The target is phosphoribosylformylglycinamidine synthase subunit PurS from Companilactobacillus, and the sequence shown may be one domain of it. The binder is an antibody Fv, and residues are numbered sequentially along each chain.

Target sequence: MKLVKVYVTLKDSVLDAQGEAIKSAINTMGYNQLTGVHMGKYFELNFSEDYENLEHDVDAICDELLANPNIETYHYEITEEA

Starting design (VH, then VL): VH: EVQLVESGGGLVQPGGSLRLSCAASGFTDGPDRMSWVRQAPGKGPEWVANIGRYGGMTHYVDSVKGRFTISRDNAKNSLYLQMNSLRAEDTAVYYCARQDYDTSSLQYWGQGTLVTVSS VL: DIQMTQSPSSLSASVGDRVTVTCRASEFILNVLNWYQQKPGKAPKVLIYAADKLQSGVPSRFSGSGSGTDFTLTISSLQPEDFATYYCQQNLDRRFTFGQGTKLEIK

Structure prediction before any mutation:
Amino acid sequence: MKLVKVYVTLKDSVLDAQGEAIKSAINTMGYNQLTGVHMGKYFELNFSEDYENLEHDVDAICDELLANPNIETYHYEITEEA
Amino acid sequence: EVQLVESGGGLVQPGGSLRLSCAASGFTDGPDRMSWVRQAPGKGPEWVANIGRYGGMTHYVDSVKGRFTISRDNAKNSLYLQMNSLRAEDTAVYYCARQDYDTSSLQYWGQGTLVTVSS
Amino acid sequence: DIQMTQSPSSLSASVGDRVTVTCRASEFILNVLNWYQQKPGKAPKVLIYAADKLQSGVPSRFSGSGSGTDFTLTISSLQPEDFATYYCQQNLDRRFTFGQGTKLEIK
Repeated sequence: MKLVKVYVTLKDSVLDAQGEAIKSAINTMGYNQLTGVHMGKYFELNFSEDYENLEHDVDAICDELLANPNIETYHYEITEEA
Repeated sequence: EVQLVESGGGLVQPGGSLRLSCAASGFTDGPDRMSWVRQAPGKGPEWVANIGRYGGMTHYVDSVKGRFTISRDNAKNSLYLQMNSLRAEDTAVYYCARQDYDTSSLQYWGQGTLVTVSS
Repeated sequence: DIQMTQSPSSLSASVGDRVTVTCRASEFILNVLNWYQQKPGKAPKVLIYAADKLQSGVPSRFSGSGSGTDFTLTISSLQPEDFATYYCQQNLDRRFTFGQGTKLEIK
């Protein structure tokens, strides 16, 4: 199996309302030196060992389905060598 | 220099078809999301359709769904809009536009191609 | 569908005036709003992205503000080249919805 780990977060310019709410809650717990929280999505994609064009198709899946490119950015790690 | 050039506009009767093309040049960062945006005389822009970087995901404004098809050929750096069952309200200047990855805005536009749907 | 409503539809002003244009979204769109300027016979040009961020190469007299549903474009001191039509546009929902525009005319 080929495993691809995908990390999707909001672009820096986009207001992260959920991250701001979580930051406020953490500050209220007494952790006042925490200055930011950025929330994201995590996906694990499992491909057959003989999958061809993996990097192209993973980038297409991320850009066209897993992330909304209007507001989100992504990166992924391919664990093929394992 | 980055450039988008539309072509394929013209006069067509209601119920007819046209195919618009957009040629992209000068972009060095690979393919990105593209849109067709139209503007009727005296009106504001109306987004019509977009297509993902690799052509696998498309979205349409409801008024053209089922009649228009957006497609792309990245080997030719080209974007297309197949317009079928044309109506008078489709009369507009059609722009192709490229989304900027970092800002997400429609930063690059062509000069537009005029489509007139009239009896 | 998210609708964008601009106000006013047209505005007359003199060089040097401070001008404001408003835009209201029918739903919460965070700060995912862009402002465009369009001159006759030309394609729209980006001025502001993410509600308040100035596009590279745009004069600092342009500024944007707001989040949620209510947004404002401000020109602090109107110049002759600023007479144009201004559009807001949201792109939160994988679409690009424009407002109907505000035409800024010389008085």

The structures and the changes in binding described here are all computed, by a model that scores predicted interfaces, and none has been measured.

## Mutant 1: VH Y101→R

The first change falls in CDR-H3. In the starting design, VH Y101 makes a backbone hydrogen bond to target K11, and its side chain hydrogen-bonds to target T73. Replacing it with arginine is predicted to be tolerated, with no clear gain or loss, so the starting design remains the working design. R101 keeps the backbone bond to K11 but loses the one to T73. Elsewhere, VH R53 gains a hydrogen bond to target Y74, which may offset that loss.

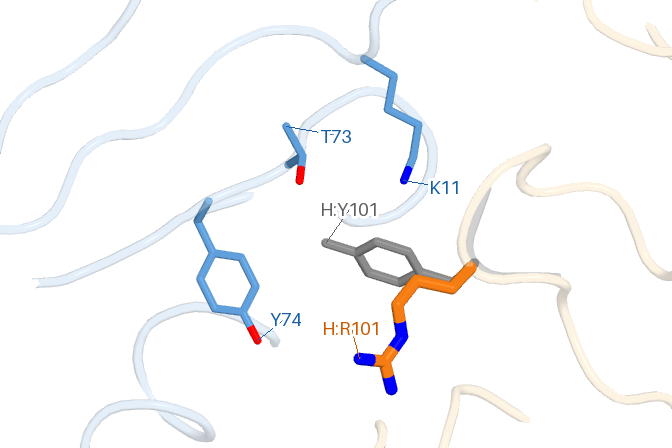
Close-up of VH Y101→R with target K11, T73 and Y74; the old side chain is gray, the new one orange and the target's residues blue. In every panel, a dashed line is a polar contact in that particular model; the description keeps to bonds found in a majority of the models.

## Mutant 2: VH G56→I

VH G56 lies in CDR-H2, where its backbone hydrogen-bonds to target E64. Having no side chain, it offers little else. With isoleucine here, the mutant is expected to be a stronger binder, and I56 is carried forward. The backbone bond survives, the new side chain rests against E64, and neighboring VH M57 adds a backbone hydrogen bond to the same residue. VH R53 loses its salt bridge with target D59, though not its contact with D63. The likely benefit is the added side-chain contact at a position that had none.

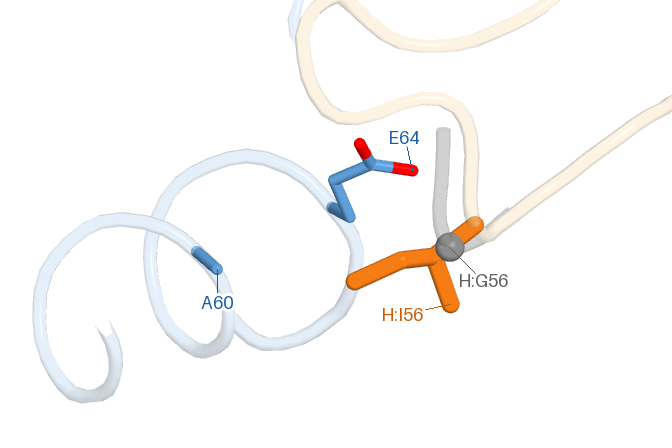
Close-up of VH G56→I with target A60 and E64.

## Mutant 3: VH Q99→V and VL R94→Q

These two changes sit in CDR-H3 and CDR-L3. VH Q99 hydrogen-bonds to target N70. VL R94 hydrogen-bonds to the backbone of target L65 and A67 and lies against N68. Together the changes are predicted to stabilize the complex, and both enter the working design. V99 has no lasting contact with the target, and Q94 keeps only the contact with N68. In exchange, VH R33 gains hydrogen bonds to N70 and to the backbone of P69, and VH R53 recovers its salt bridge with D59. The new polar contacts of R33 may outweigh those given up, but the two changes cannot be judged separately.

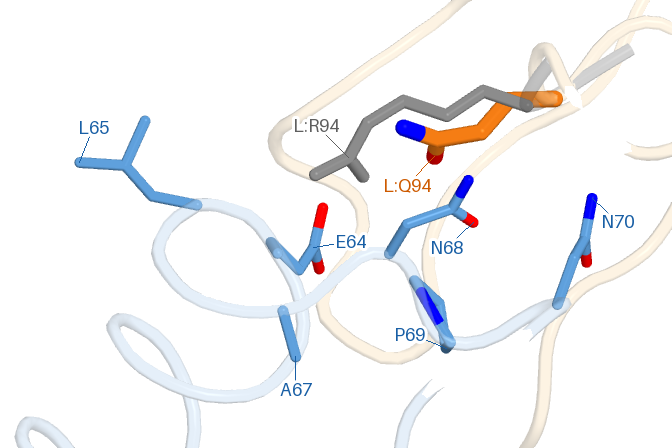
Close-up of VL R94→Q with target E64, L65, A67, N68, P69 and N70.

## Mutant 4: VH R33→L, Y54→N, Y101→D and S104→F

This mutant alters all three VH loops. R33, in CDR-H1, bonds to N70 and the P69 backbone and touches P69, although its charge lies near that of target K11. Y54, in CDR-H2, rests against H56, D59, A60 and E64, with a side-chain hydrogen bond to D59 and a backbone one to E64. In CDR-H3, Y101 holds K11 and T73, while S104 hydrogen-bonds to K11 and the N70 backbone and touches N70. The combination is predicted to be severely damaging, and the working design stands. The model finds no reliable placement for the new side chains, so their contacts cannot explain the loss or divide it among the four changes.

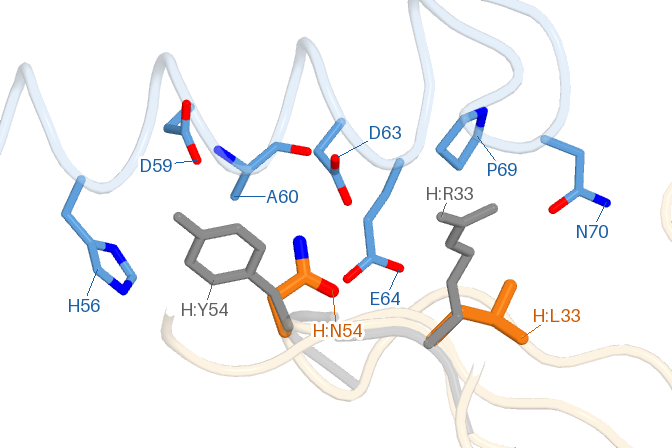
Close-up of VH Y54→N and R33→L, laid onto the earlier design's pose, with target H56, D59, A60, D63, E64, P69 and N70.

## Mutant 5: VH G52→A, Y101→G and S104→R, with VL L30→N

Two new positions appear here: VH G52 in CDR-H2, which only grazes E64, and VL L30 in CDR-L1, which lightly touches target V14 and L15. Y101 and S104 start with the K11, T73 and N70 contacts described above. By the score this mutant is far inferior, and nothing is kept. A52 now rests on E64 and N30 hydrogen-bonds to the L15 backbone, while VL N91 gains a bond to N70. However, G101 loses its steady contacts, R104 retains only contact with N70, and R33 lets go of P69. The weakened hold of R33 is a plausible contributor, though the changes came together.

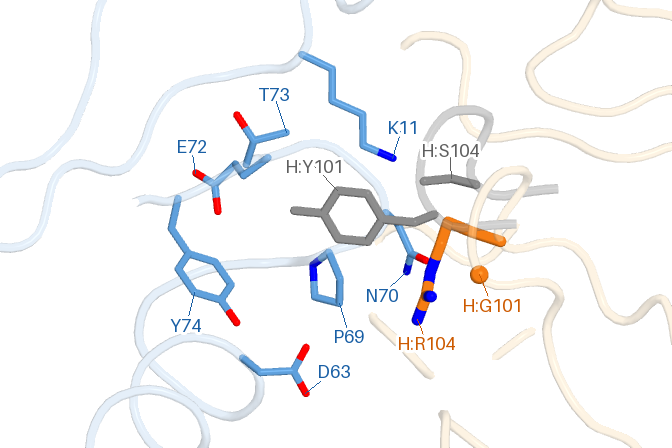
Close-up of VH S104→R and Y101→G with target K11, D63, P69, N70, E72, T73 and Y74.

## Mutant 6: VH Y54→E and Y101→D

Both tyrosines become acidic. Y54 begins with its broad contact across H56, D59, A60 and E64, and Y101 with its bonds to K11 and T73. The pair is predicted to destabilize the complex badly, so the working design is unchanged. E54 hydrogen-bonds to H56, touches A60 and keeps the backbone bond to E64. D101 keeps its backbone bond to K11 and adds a salt bridge with it. That salt bridge does not rescue the mutant. Placing a negative charge at 54, near acidic D59 and E64, probably hurts, although the share of each change is unknown.

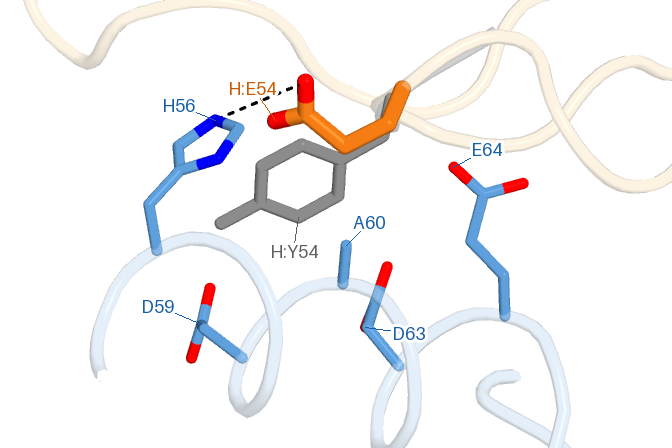
Close-up of VH Y54→E with target H56, D59, A60, D63 and E64.

## Mutant 7: VH Y101→F and S104→T, with VL A50→F and F96→Y

Y101 and S104 again start with their K11, T73 and N70 contacts. VL A50, in CDR-L2, sits against target S13, and VL F96, in CDR-L3, lightly touches N70. The score separates this mutant from the working design by no meaningful margin, so the four changes are not carried forward. F101 only brushes K11, and T104 touches K11 and N70 without the hydrogen bonds of serine. F50 reaches V14 as well as S13, and Y96 gains a hydrogen bond to N70. These VL gains may balance the VH losses.

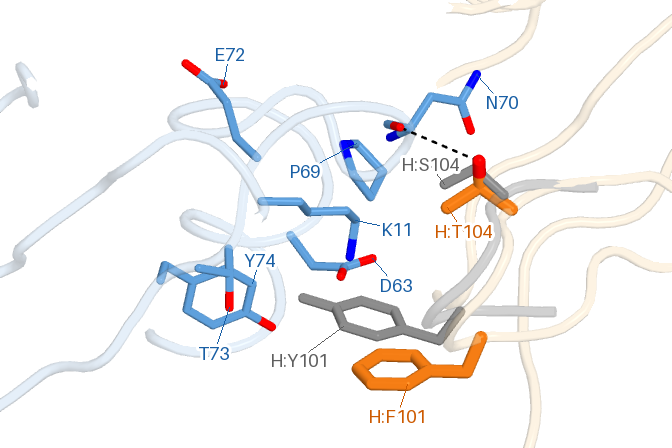
Close-up of VH S104→T and Y101→F with target K11, D63, P69, N70, E72, T73 and Y74.

## Mutant 8: VH Y54→R

Here Y54 changes alone. It starts with its aromatic ring against H56, D59, A60 and E64, a hydrogen bond to D59 and a backbone bond to E64. Arginine at this position is expected to make a much weaker binder, and Y54 stays. R54 forms a salt bridge with D59, hydrogen-bonds to H56, touches A60 and keeps the backbone bond. Even with favorable charge, then, it falls short. The broad contact of the aromatic side chain seems to matter more than a salt bridge.

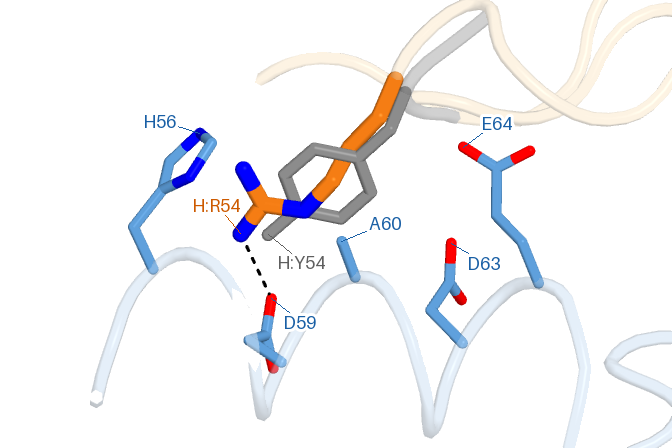
Close-up of VH Y54→R with target H56, D59, A60, D63 and E64.

## Mutant 9: VH I56→G and S104→E, with VL L30→Y and Q94→R

Two of these changes restore starting residues. I56 touches E64 and bonds to it through its backbone; S104 bonds to K11 and N70; L30 grazes V14 and L15; Q94 rests against N68. The mutant is predicted to be highly damaging, and the working design holds. G56 keeps only its backbone bond. E104 forms a salt bridge with K11, Y30 makes fuller contact with V14 and L15, and R94 bonds to the backbone of E64 and A67. Meanwhile R53 loses its salt bridge with D59, and Y101 loses K11. Losing the I56 side chain may contribute, but no single change can be blamed.

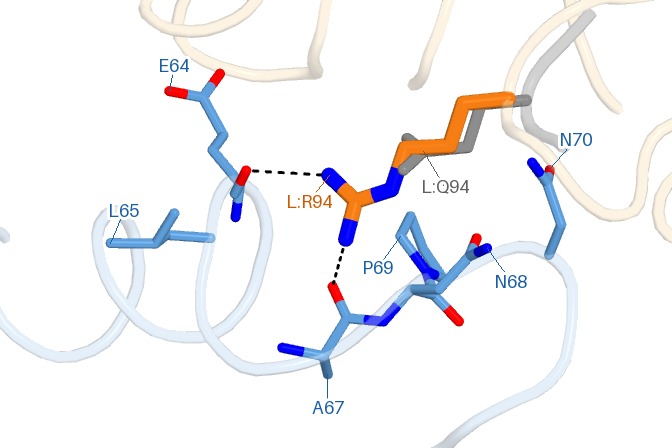
Close-up of VL Q94→R with target E64, L65, A67, N68, P69 and N70.

## Mutant 10: VH R33→L and S104→D

R33 starts with its bonds to N70 and the P69 backbone, and S104 with its bonds to K11 and the N70 backbone. The outcome is a far weaker predicted binder, and neither change is retained. L33 scarcely reaches P69 and N70. D104 touches both K11 and N70 and forms a salt bridge with K11, and VL F96 now rests against N70. A likely reason is that leucine cannot replace the hydrogen bonds of arginine, though D104 may also contribute.

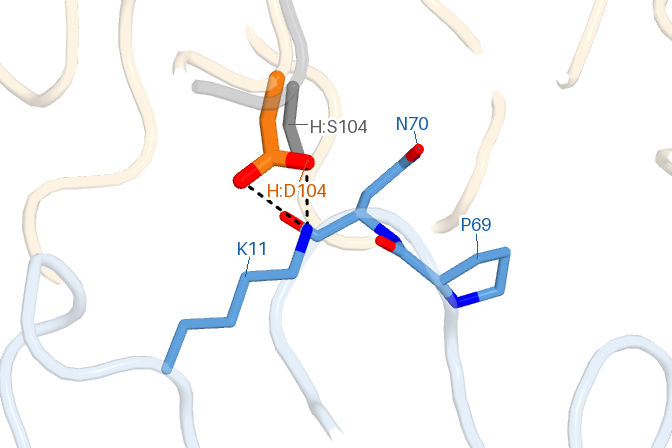
Close-up of VH S104→D with target K11, P69 and N70.

## Mutant 11: VH G52→T and VL N91→D

G52 only grazes E64. N91, in CDR-L3, makes a backbone hydrogen bond to N70 and touches it with its side chain. Together the changes are predicted to destabilize the complex strongly, and the working design is kept. T52 hydrogen-bonds to E64 and rests against it, but M57 loses its side-chain contact there. D91 keeps only the backbone bond to N70. The bulk of threonine may disturb its neighbors, although D91 could share the blame.

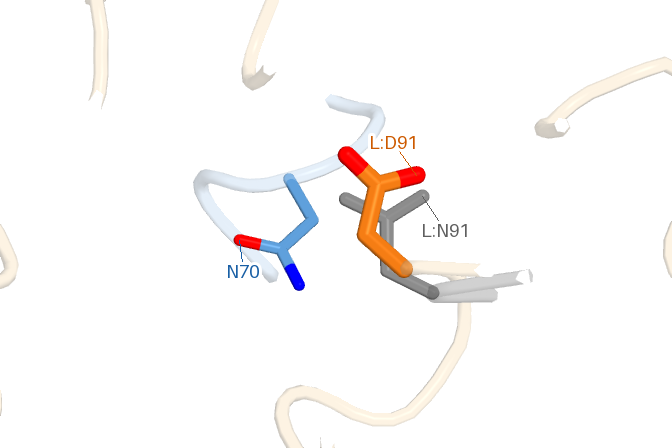
Close-up of VL N91→D with target N70.

## Mutant 12: VH G52→D and VL F96→L

G52 and F96 both start with slight contacts, to E64 and N70 respectively. By the score the mutant is far inferior, and neither change is adopted. D52 brings its negative charge close to D63 and E64, while L96 touches N70 as lightly as phenylalanine did. R53 shifts its contact from D63 to D59, and Y54 and G55 lose their backbone bonds to E64. VL D93 gains one to N70. Repulsion between like charges around D52 is the likeliest reason.

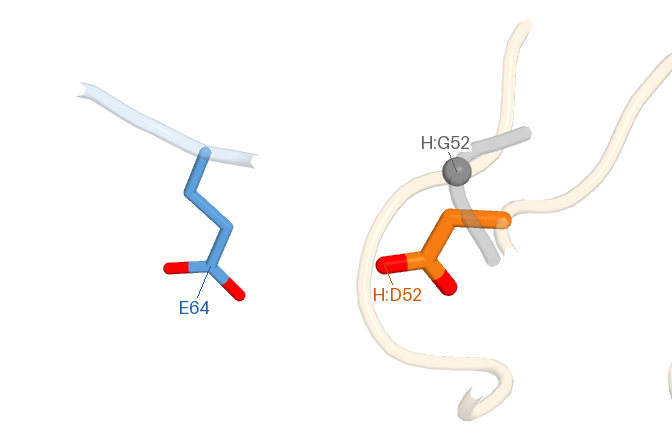
Close-up of VH G52→D with target E64.

## Mutant 13: VH R33→A, G52→S, I56→E and Y101→N

R33 holds P69 and N70, G52 grazes E64, I56 rests against E64, and Y101 holds K11 and T73. The four changes are predicted to be severely damaging together, and all are dropped. A33 has no steady target contact, and N101 keeps only its backbone bond to K11. S52 hydrogen-bonds to E64, and E56 remains beside it, but M57 loses its backbone bond. Setting E56 against E64 pairs two negative charges, one probable cost among several.

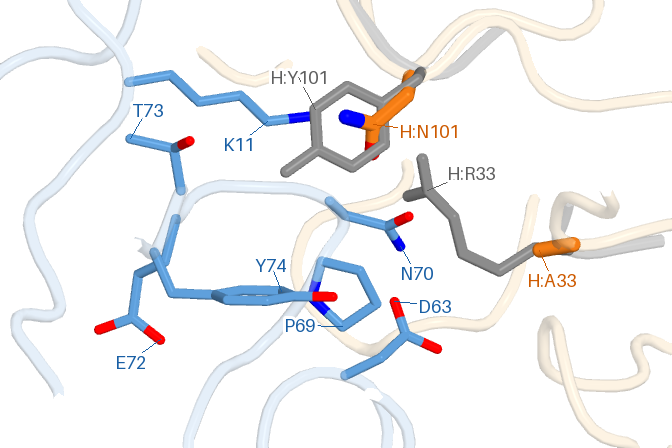
Close-up of VH Y101→N and R33→A with target K11, D63, P69, N70, E72, T73 and Y74.

## Mutant 14: VH I56→G, M57→F and S104→E, with VL Q94→R

I56 and M57 both lie against E64 and bond to it through their backbones. S104 holds K11 and N70, and Q94 touches N68. This mutant is expected to be a much weaker binder, leaving the working design in place. No dependable placement emerges for the new residues, so the contacts offer no explanation.

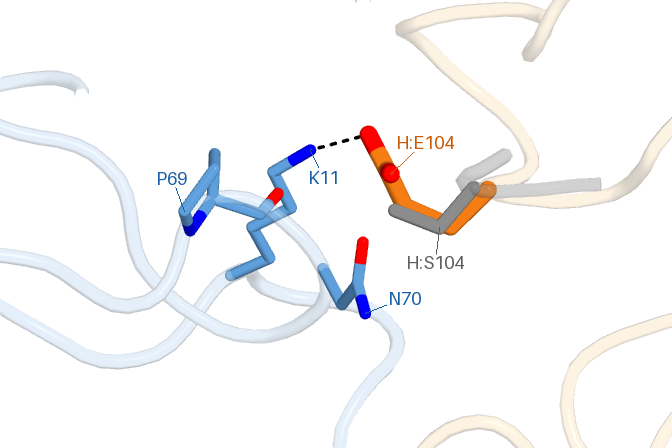
Close-up of VH S104→E with target K11, P69 and N70.

## Mutant 15: VH S104→I and VL Q94→T

S104 hydrogen-bonds to K11 and the N70 backbone, and Q94 rests against N68. The pair is predicted to be highly damaging and is not carried forward. I104 touches K11 and N70 but cannot form the hydrogen bonds of serine. T94 leaves N68 and grazes N70. R33 and D93 gain contacts with N70, while Y101 loses its side-chain contact with K11 and N91 loses its own with N70. Since T104 also lacked those hydrogen bonds in a mutant that was tolerated, their loss alone does not clearly explain the result.

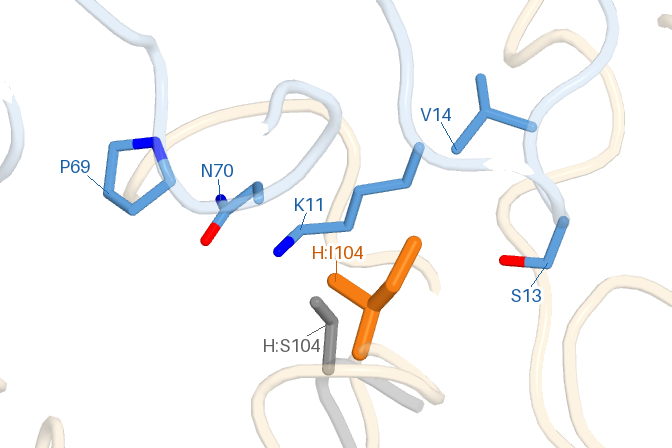
Close-up of VH S104→I with target K11, S13, V14, P69 and N70.

## Mutant 16: VH M57→K and S105→T, with VL N91→T and L92→V

M57 touches E64 and bonds to it through its backbone. S105, in CDR-H3, has no steady target contact. N91 holds N70, and L92 makes a backbone bond to N68 while touching target I71. The set is predicted to be advantageous, and all four changes join the working design. K57, T91 and V92 keep the contacts of the residues they replace, and T105 still makes none. S104 loses its bond to K11. Placing positive K57 beside negative E64 is a plausible source of the gain, but the changes were not tested apart.

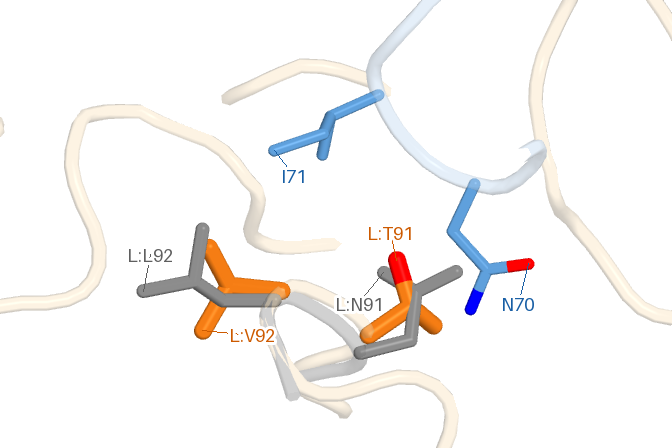
Close-up of VL L92→V and N91→T with target N70 and I71.

## Mutant 17: VH R33→N, G52→S, Y101→G and S104→A

R33 holds P69 and N70, G52 grazes E64, Y101 holds K11 and T73, and S104 now bonds only to the N70 backbone, which it also touches. This mutant is inferior by the score, plainly though not drastically, and the working design stays. N33 just reaches P69, G101 keeps its backbone bond to K11, and A104 touches N70. S52 and K57 gain hydrogen bonds to E64, and VH D102 gains a backbone bond to K11. G55 and I56 lose their backbone bonds to E64, and V92 loses I71. The shorter N33 probably holds the target less well than arginine.

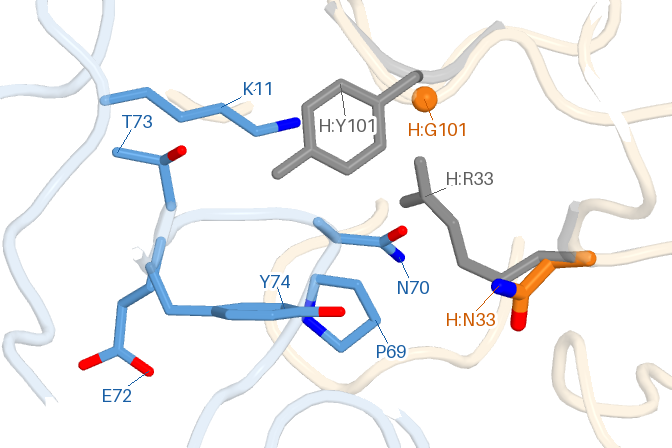
Close-up of VH Y101→G and R33→N with target K11, P69, N70, E72, T73 and Y74.

## The best design and what the target wants

The best design is the one reached with mutant 16. It carries VH G56→I, M57→K, Q99→V and S105→T, with VL N91→T, L92→V and R94→Q, and is predicted to bind far more strongly than the starting design.

Final design (VH, then VL): VH: EVQLVESGGGLVQPGGSLRLSCAASGFTDGPDRMSWVRQAPGKGPEWVANIGRYGIKTHYVDSVKGRFTISRDNAKNSLYLQMNSLRAEDTAVYYCARVDYDTSTLQYWGQGTLVTVSS VL: DIQMTQSPSSLSASVGDRVTVTCRASEFILNVLNWYQQKPGKAPKVLIYAADKLQSGVPSRFSGSGSGTDFTLTISSLQPEDFATYYCQQTVDQRFTFGQGTKLEIK

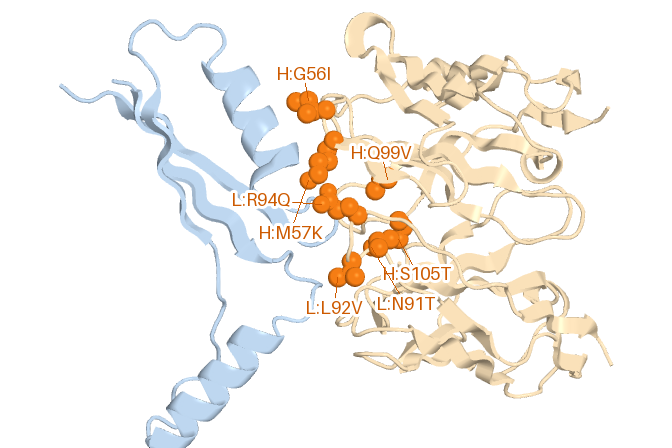
The whole final complex, with the target pale blue, the binder pale orange and the side chains that differ from the start as orange spheres.

The predictions favor a CDR-H2 fitted to the acidic patch of D59, D63 and E64. Position 54 wants tyrosine: arginine fails there alone, and asparagine and glutamate fail in combinations. Isoleucine at 56 is favored on its own evidence, and lysine at 57 suits E64 by charge, though it arrived with other changes. Glycine at 52 is the safest choice, since alanine, serine, threonine and aspartate appear only in losing mutants. New acidic side chains in this loop are best avoided.

Around K11, P69 and N70, the predictions favor keeping arginine at VH 33, because leucine, alanine and asparagine all accompany losses, though never alone. Position 101 is more forgiving: arginine is tolerated by itself and phenylalanine within a group. At 104, a small polar side chain looks best. Serine is kept and threonine is tolerated in company, whereas aspartate and glutamate lose in every combination tried, even where they form a salt bridge with K11.

In VL, the favored CDR-L3 has threonine at 91, valine at 92 and glutamine at 94, facing N70, I71 and N68, but each came in with other changes. The broader lesson is that a new salt bridge or hydrogen bond is no guarantee of a better predicted binder if it costs contacts already in place.